The target was a DUF4219 domain-containing protein from Serpula lacrymans var. lacrymans.

Target sequence: MTTARDTSACPVLTGPNNFQIWKLRIISKLCRENVLQVVTGEELKPSPGKPTSSEDPEITWILKDEKAHEIIQDHISDALLMRTGDLTSSKELFDKLDGTLPIQDHIAKIQTIDSHISGMKLGVDTKLMAFALLQSLPCTPEWQIFQSSVINTIKENKLTFDAVEIQITAEVARQSGKAPD

Starting binder sequence: STEKERRDRRLERLFRRMLEKYIGDDPEMYELMMSLFKQALENGNAEQFVNNFEKVIKIIEKEAQ

Here is the predicted structure of the unmutated complex.
Amino acid sequence: MTTARDTSACPVLTGPNNFQIWKLRIISKLCRENVLQVVTGEELKPSPGKPTSSEDPEITWILKDEKAHEIIQDHISDALLMRTGDLTSSKELFDKLDGTLPIQDHIAKIQTIDSHISGMKLGVDTKLMAFALLQSLPCTPEWQIFQSSVINTIKENKLTFDAVEIQITAEVARQSGKAPD
Amino acid sequence: STEKERRDRRLERLFRRMLEKYIGDDPEMYELMMSLFKQALENGNAEQFVNNFEKVIKIIEKEAQ
């Protein structure tokens, strides 16, 4: 007799701390529903077909995107839903979560260590924690360029955990938003 | 290859000596730094990692003057 909940079911994303497991399971679920490639952008929205002669390929894609979007929204917390509610495409929603939460998870892990050493000598520890934060960033060309820029240009008295965290947060926003100049 | 392995072992020894000198008796910081170094080894970035750490150590030493 099966239980009310399948153990392979995708959990609800609550934040950075369960993002890695959520990502693996949500991708599996989107794949089973044949909508994953709409989320990744590998299946692009086709040109409109003839609405009266056969199933319109554009409408079929839109229905896949709406299904993928609903699946993702059904598996994120109410707080995340409120913060991402303006994102209407499944790809935009997924990319926002994937571009934000791994970095927030890295920052939170380092902040836990920083708060634990709050009674220590702050001058040395804040620079070492700033280094640790920079080294925890994803190993991608974009983040490696960012890391090199910070290390090579930051003034000695500005190499602190807080200053680096602010720069990382700004970089995450810049990459996610792709704001025009 | 054997040459890459020898270089990586030298980098690890150097990094451990620097950690012991500047961190002292802080097992949590030591463990964090070693885990980040191991990630850099896996990514092929160990030399850059150590170079960046040396830059931070130079800043720390300058402020101790």

All structures and outcomes here were computed, not measured in experiments.

The first variant combined M29D and I60G. Binder M29 had rested against target I117, L128 and M129, and binder I60 against target V124, K127 and L128. Were the binder to take on both swaps, the predicted result would be a loss of binding, so the starting design remained the parent sequence. No reliable bound structure emerged. Placing a charge among hydrophobic residues and removing a packing side chain could each have been costly.

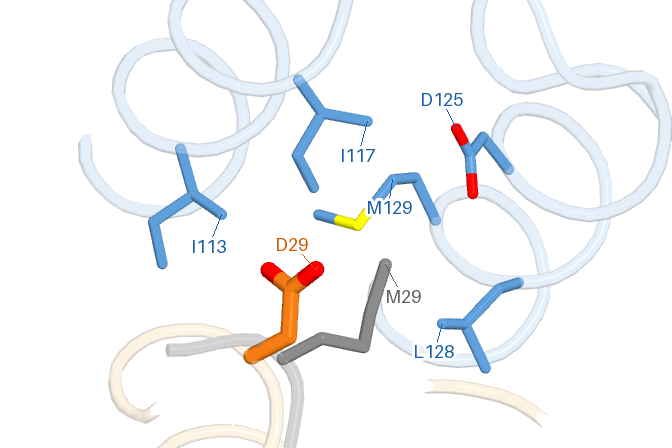
M29D, with the old side chain gray, the new one orange, and target I113, I117, D125, L128 and M129 blue. Dashes in these pictures mark polar contacts in a single prediction; the text goes by what most predictions agree on, which may be fewer bonds.

Next came Q39R and I59E. Binder Q39 had no consistent partner, while I59 lay against target K127 and E156. The pair made predicted binding stronger and was carried forward. R39 hydrogen-bonded to the target backbone at Q135, S136 and L137, E59 met target K127 and I154, and binder D26 gained a salt bridge to target K121. Arginine's long reach and hydrogen-bond donors may have helped, as may an acid near a lysine.

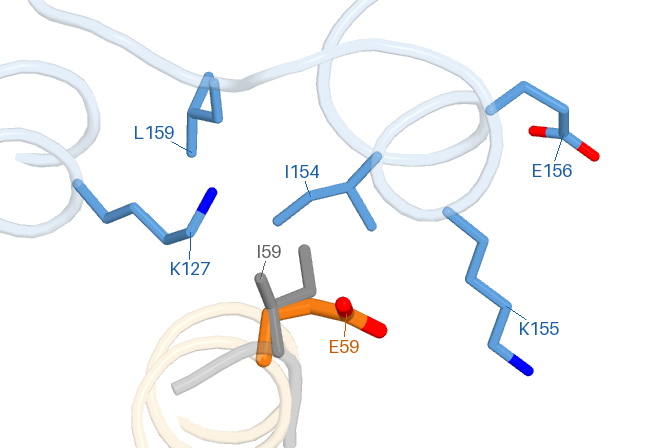
I59E beside target K127, I154, K155, E156 and L159.

D26N, M29L, N45R and A64L followed. Binder D26 had paired with target K121 but sat near the target's like-charged D125. M29 touched target M129, N45 grazed target C139 and Q144, and A64 had no regular contact. The computed effect on binding was an improvement, making this the parent sequence. N26 now met target I117, L29 target L128 and M129, R45 target Q144, and L64 target V124. Reduced repulsion and extra hydrophobic packing were both plausible contributors.

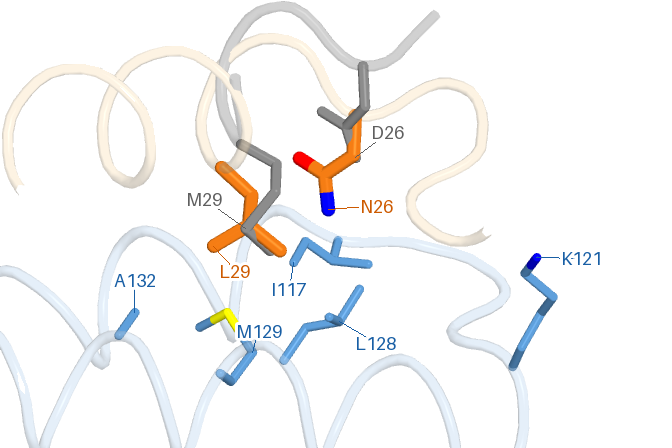
M29L and D26N near target I117, K121, L128, M129 and A132.

Of the binder residues changed by R7M, M33L and V50A, only M33 had consistently touched the target, at L128, F131 and A132. This variant was modelled as affinity-reducing and was dropped. L33 kept target F131 and A132, but both it and binder F53 lost target L128. Leucine may have lacked methionine's reach, though the other swaps could have affected the binder's own fold.

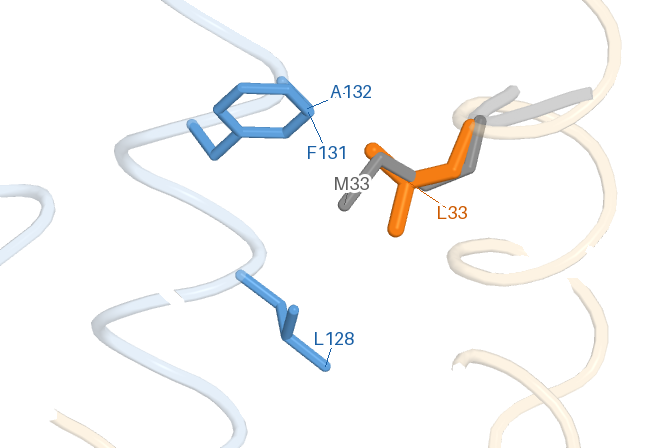
M33L beside target L128, F131 and A132.

Another variant carried R45L, F49N, E63H and L64R. Binder R45 had touched target Q144, F49 target F131 and Q135, and L64 target V124, while E63 formed a salt bridge with target K127. Benchmarked against the parent sequence, it ranked lower for predicted binding. L45 met target C139 and Q144, but N49 and H63 only brushed their old partners and R64 held none. Losing hydrophobic contact and the salt bridge probably outweighed any gains.

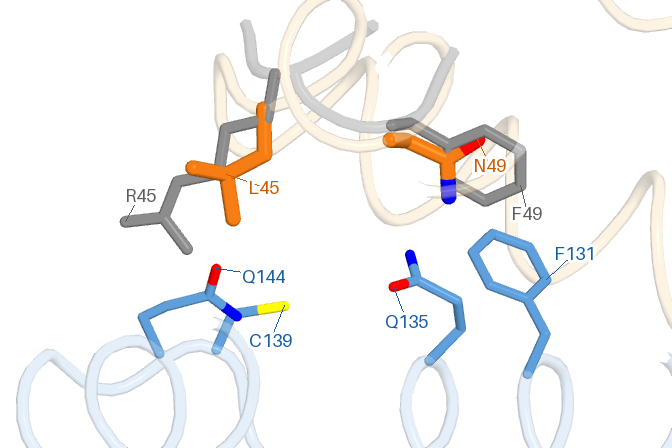
R45L and F49N with target F131, Q135, C139 and Q144.

I23K, M33Y, L36S and E63Y were tried together. Binder I23 had leaned on target L128, M33 on target L128, F131 and A132, and L36 on target A132, Q135 and S136, while E63 paired with target K127. Were the binder to adopt this set, the expected result would be a large loss of binding. The complex could not be modelled with confidence, but three hydrophobic contact residues had become more polar, which likely suited this surface poorly.

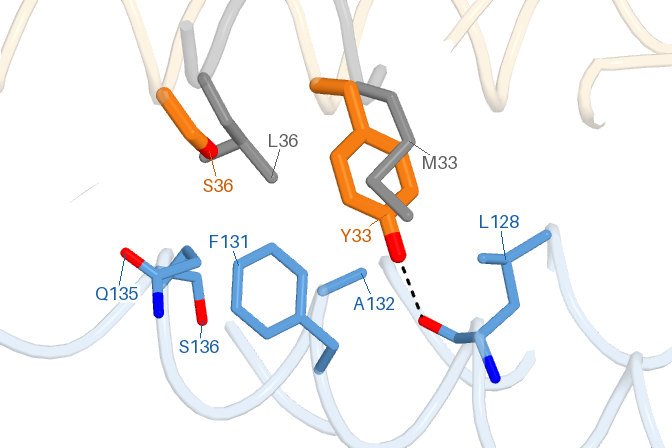
M33Y and L36S with target L128, F131, A132, Q135 and S136.

F15I, G24P and N51R changed binder residues with no lasting target contact. They made predicted binding essentially no different, and the parent sequence stayed. The new side chains also sat outside the interface, which probably explained the tolerance, although some contacts shifted elsewhere.

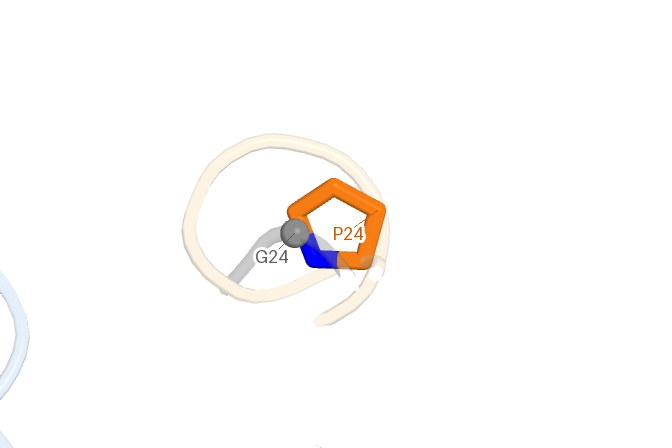
G24P, with no target residue close enough to be drawn.

Then came R17A, M33L, S35D and L64Q. Binder R17 and S35 had no regular partners, whereas M33 touched target L128, F131 and A132, and L64 touched target V124. Judged against the parent sequence, the predicted effect on binding was a reduction. L33 retained only target F131, and Q64 let go of the target. Thinner hydrophobic packing was again a likely cause, though M33L had never been tested alone.

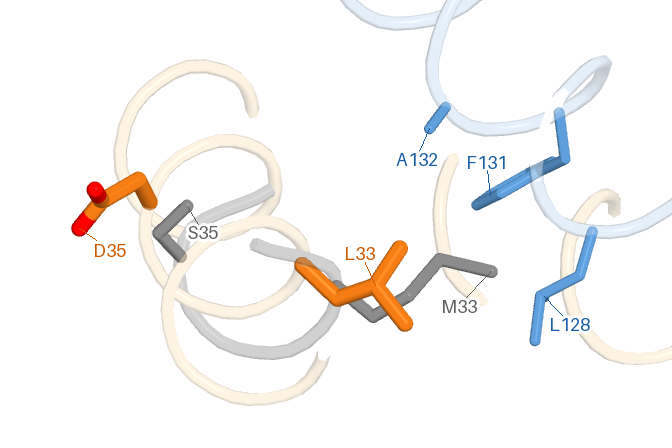
M33L and S35D near target L128, F131 and A132.

L29Q and F49V altered two binder contacts: L29 with target L128 and M129, and F49 with target F131 and Q135. In the modelled complex, this was an affinity-reducing change. Both new residues kept the same partners, so the contacts alone did not explain it. A polar amide may have matched the hydrophobic patch less well, or the smaller valine may have filled less space.

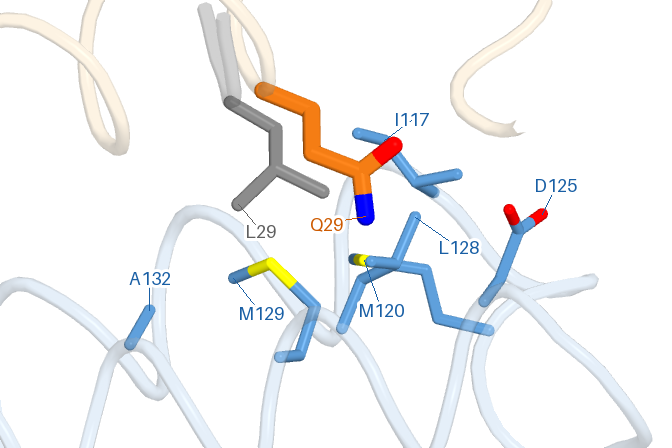
L29Q among target I117, M120, D125, L128, M129 and A132.

The next swaps were K4R, F49M and N52D. Binder K4 had no stable contact, F49 lay on target F131 and Q135, and N52 touched target I151 and hydrogen-bonded to target Q147. Compared with the parent sequence, the variant ranked higher for predicted binding and replaced it. R4 stayed clear, M49 kept phenylalanine's partners, and D52 met target F131 and I151 without the hydrogen bond. Flexible methionine perhaps allowed a closer fit around target F131, but no swap could be credited individually.

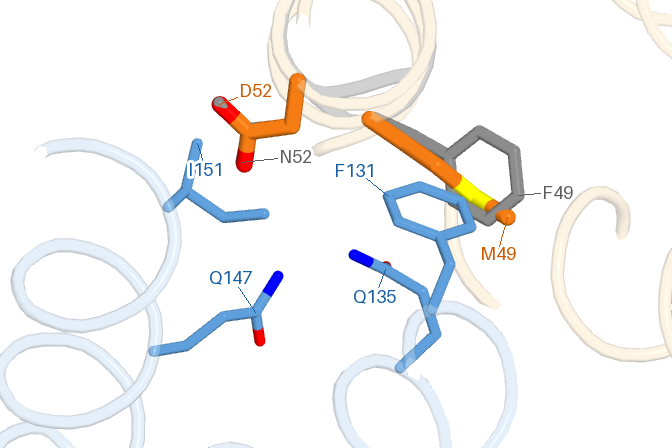
N52D and F49M with target F131, Q135, Q147 and I151.

I23V, L29Y, M49A and D52A followed. In the new parent sequence, I23 touched target L128, L29 target I113 and M129, M49 target F131 and Q135, and D52 target F131 and I151. Were the binder to accept all four, predicted binding would fall sharply. No dependable bound arrangement was found. Tyrosine may have crowded its site, while the alanines probably left target F131 less covered.

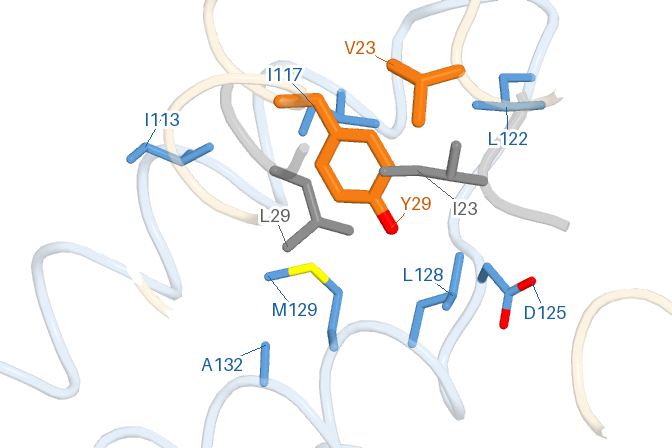
L29Y and I23V near target I113, I117, L128 and M129.

M33F and L36T came as a pair. Binder M33 had sat against target F131 and A132, and L36 against target A132, Q135 and S136. The swaps made computed binding much weaker. F33 kept its partners, but T36 held only target Q135. Hydrogen bonds from binder R39 to the backbone of target L137, and from binder K55 to target N152, also disappeared. A rigid ring beside a shortened side chain may have changed how the helix sat.

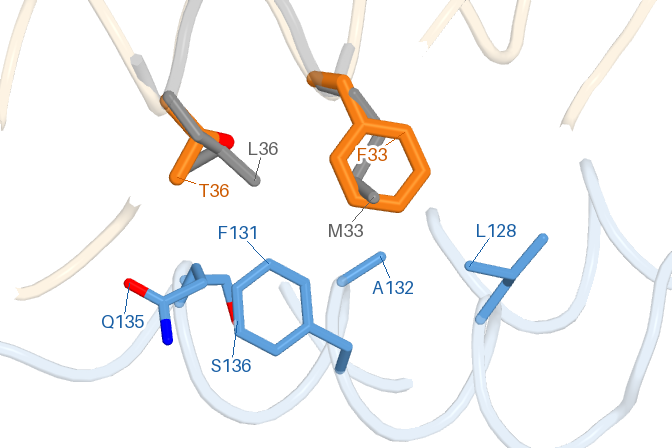
M33F and L36T beside target L128, F131, A132, Q135 and S136.

A further variant combined I23F, L36H, R39M and R45Y. Binder I23 had touched target L128, L36 target A132, Q135 and S136, and R45 target Q144, while R39 hydrogen-bonded to the target backbone at Q135 and L137. The modelled effect on binding was a large reduction. The binder shifted, H36 lost target A132, and M39 merely skimmed target C139, although F23 and Y45 stayed in contact. Methionine's side chain could not donate arginine's hydrogen bonds, which likely compounded the loss of packing.

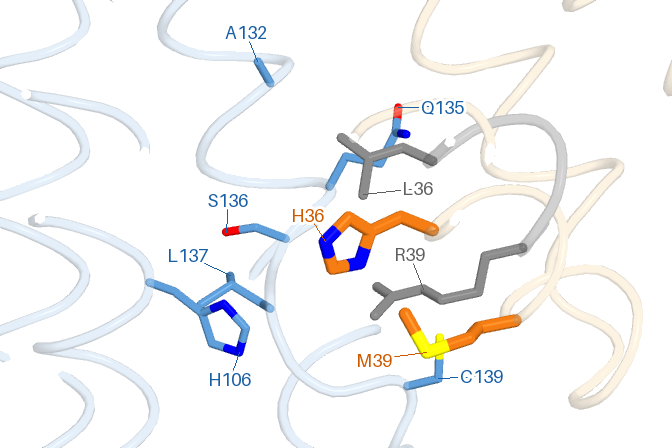
L36H and R39M with target A132, Q135, S136, L137 and C139.

Y22L, L36N and M49F were tried next. Binder Y22 had grazed target V124 and L128, L36 lay on target A132, Q135 and S136, and M49 on target F131 and Q135. The variant was predicted to be strongly affinity-reducing. L22 met target L128 and F49 kept methionine's partners. N36 touched target Q135 and hydrogen-bonded to the backbone of target A132, but lost target S136. That bond may have been poor compensation for leucine's packing, though binder L64 also lost target V124.

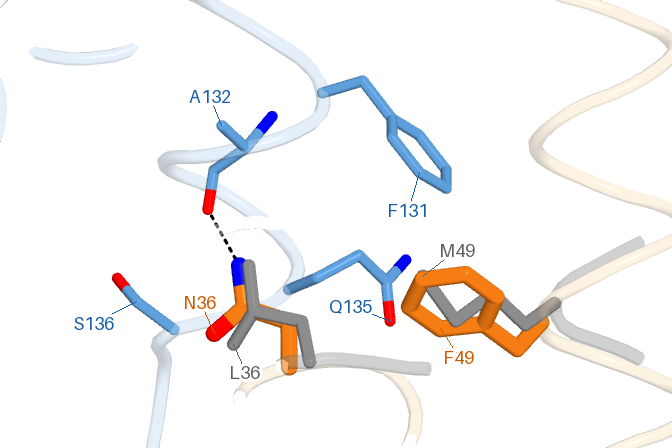
L36N and M49F beside target F131, A132, Q135 and S136.

L36H, R39W and E63W changed the binder's leucine on target A132, Q135 and S136, its arginine bonded to the target backbone, and its glutamate paired with target K127. Set against the parent sequence, the variant ranked far lower for predicted binding. Its placement on the target was uncertain. The bulky rings presumably could not reproduce the original fit, and tryptophan could form no salt bridge.

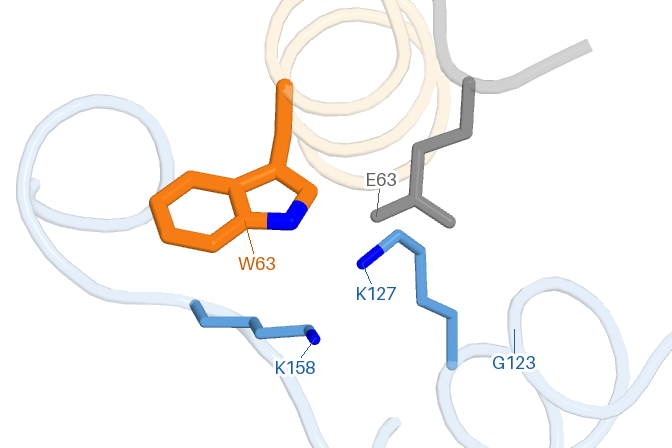
E63W, laid onto the parent sequence's pose, with target G123, K127 and K158.

N43W and M49Q were also paired. Binder N43 had only brushed target C139, while M49 rested on target F131 and Q135. Were the binder to take on both, the predicted result would be a steep loss of binding. With no trustworthy complex to inspect, the cause stayed open: tryptophan may have been too large, or glutamine too polar for the ring of target F131.

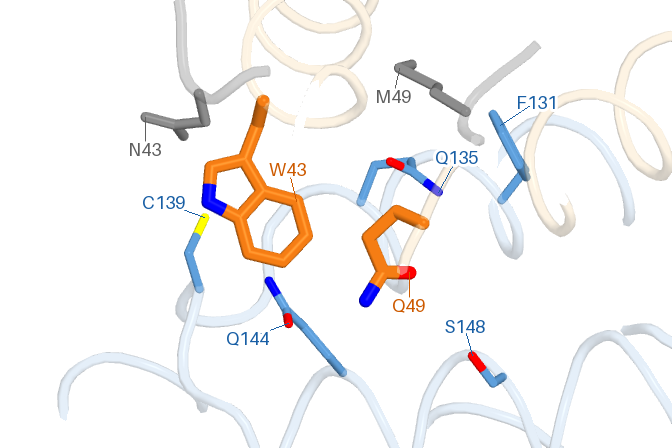
N43W and M49Q, laid onto the parent sequence's pose, with target F131, Q135, C139, Q144 and S148.

The best design overall carried K4R, D26N, M29L, Q39R, N45R, F49M, N52D, I59E and A64L. Its predicted binding was far better than the starting binder's, and its interface was modelled with confidence.

Final binder sequence: STERERRDRRLERLFRRMLEKYIGDNPELYELMMSLFKRALENGRAEQMVNDFEKVIKEIEKELQ

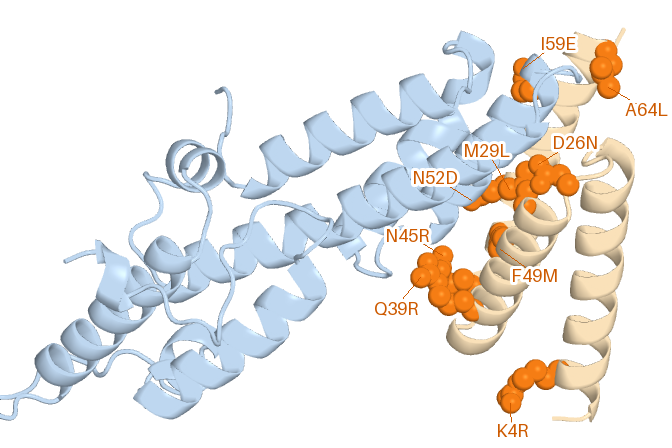
The final complex, with the target pale blue, the binder pale orange, and side chains that differ from the start as orange spheres.

For this target, the predictions favored a hydrophobic face built from the binder's second and third helices. On the second, that meant L29 and L32 near target I113, flexible M33 on target F131 and A132, and L36 against target A132, Q135 and S136. On the third, M49, F53 and V56 gathered around target F131, while I60 and L64 covered target V124. Around this core, they favored polar partners: binder R39 for the target backbone at Q135 and L137, E59 and E63 near target K127, E28 for target H116, and K55 for target N152.

The predictions argued against small or polar residues at binder position 49, polar ones at 29 and 64, leucine or aromatic rings at 33, and giving up R39 or E63. Because swaps always came in groups, each preference remained an inference. The most consistent warning concerned binder L36: every variant that replaced it, always with something more polar, was predicted to bind far worse.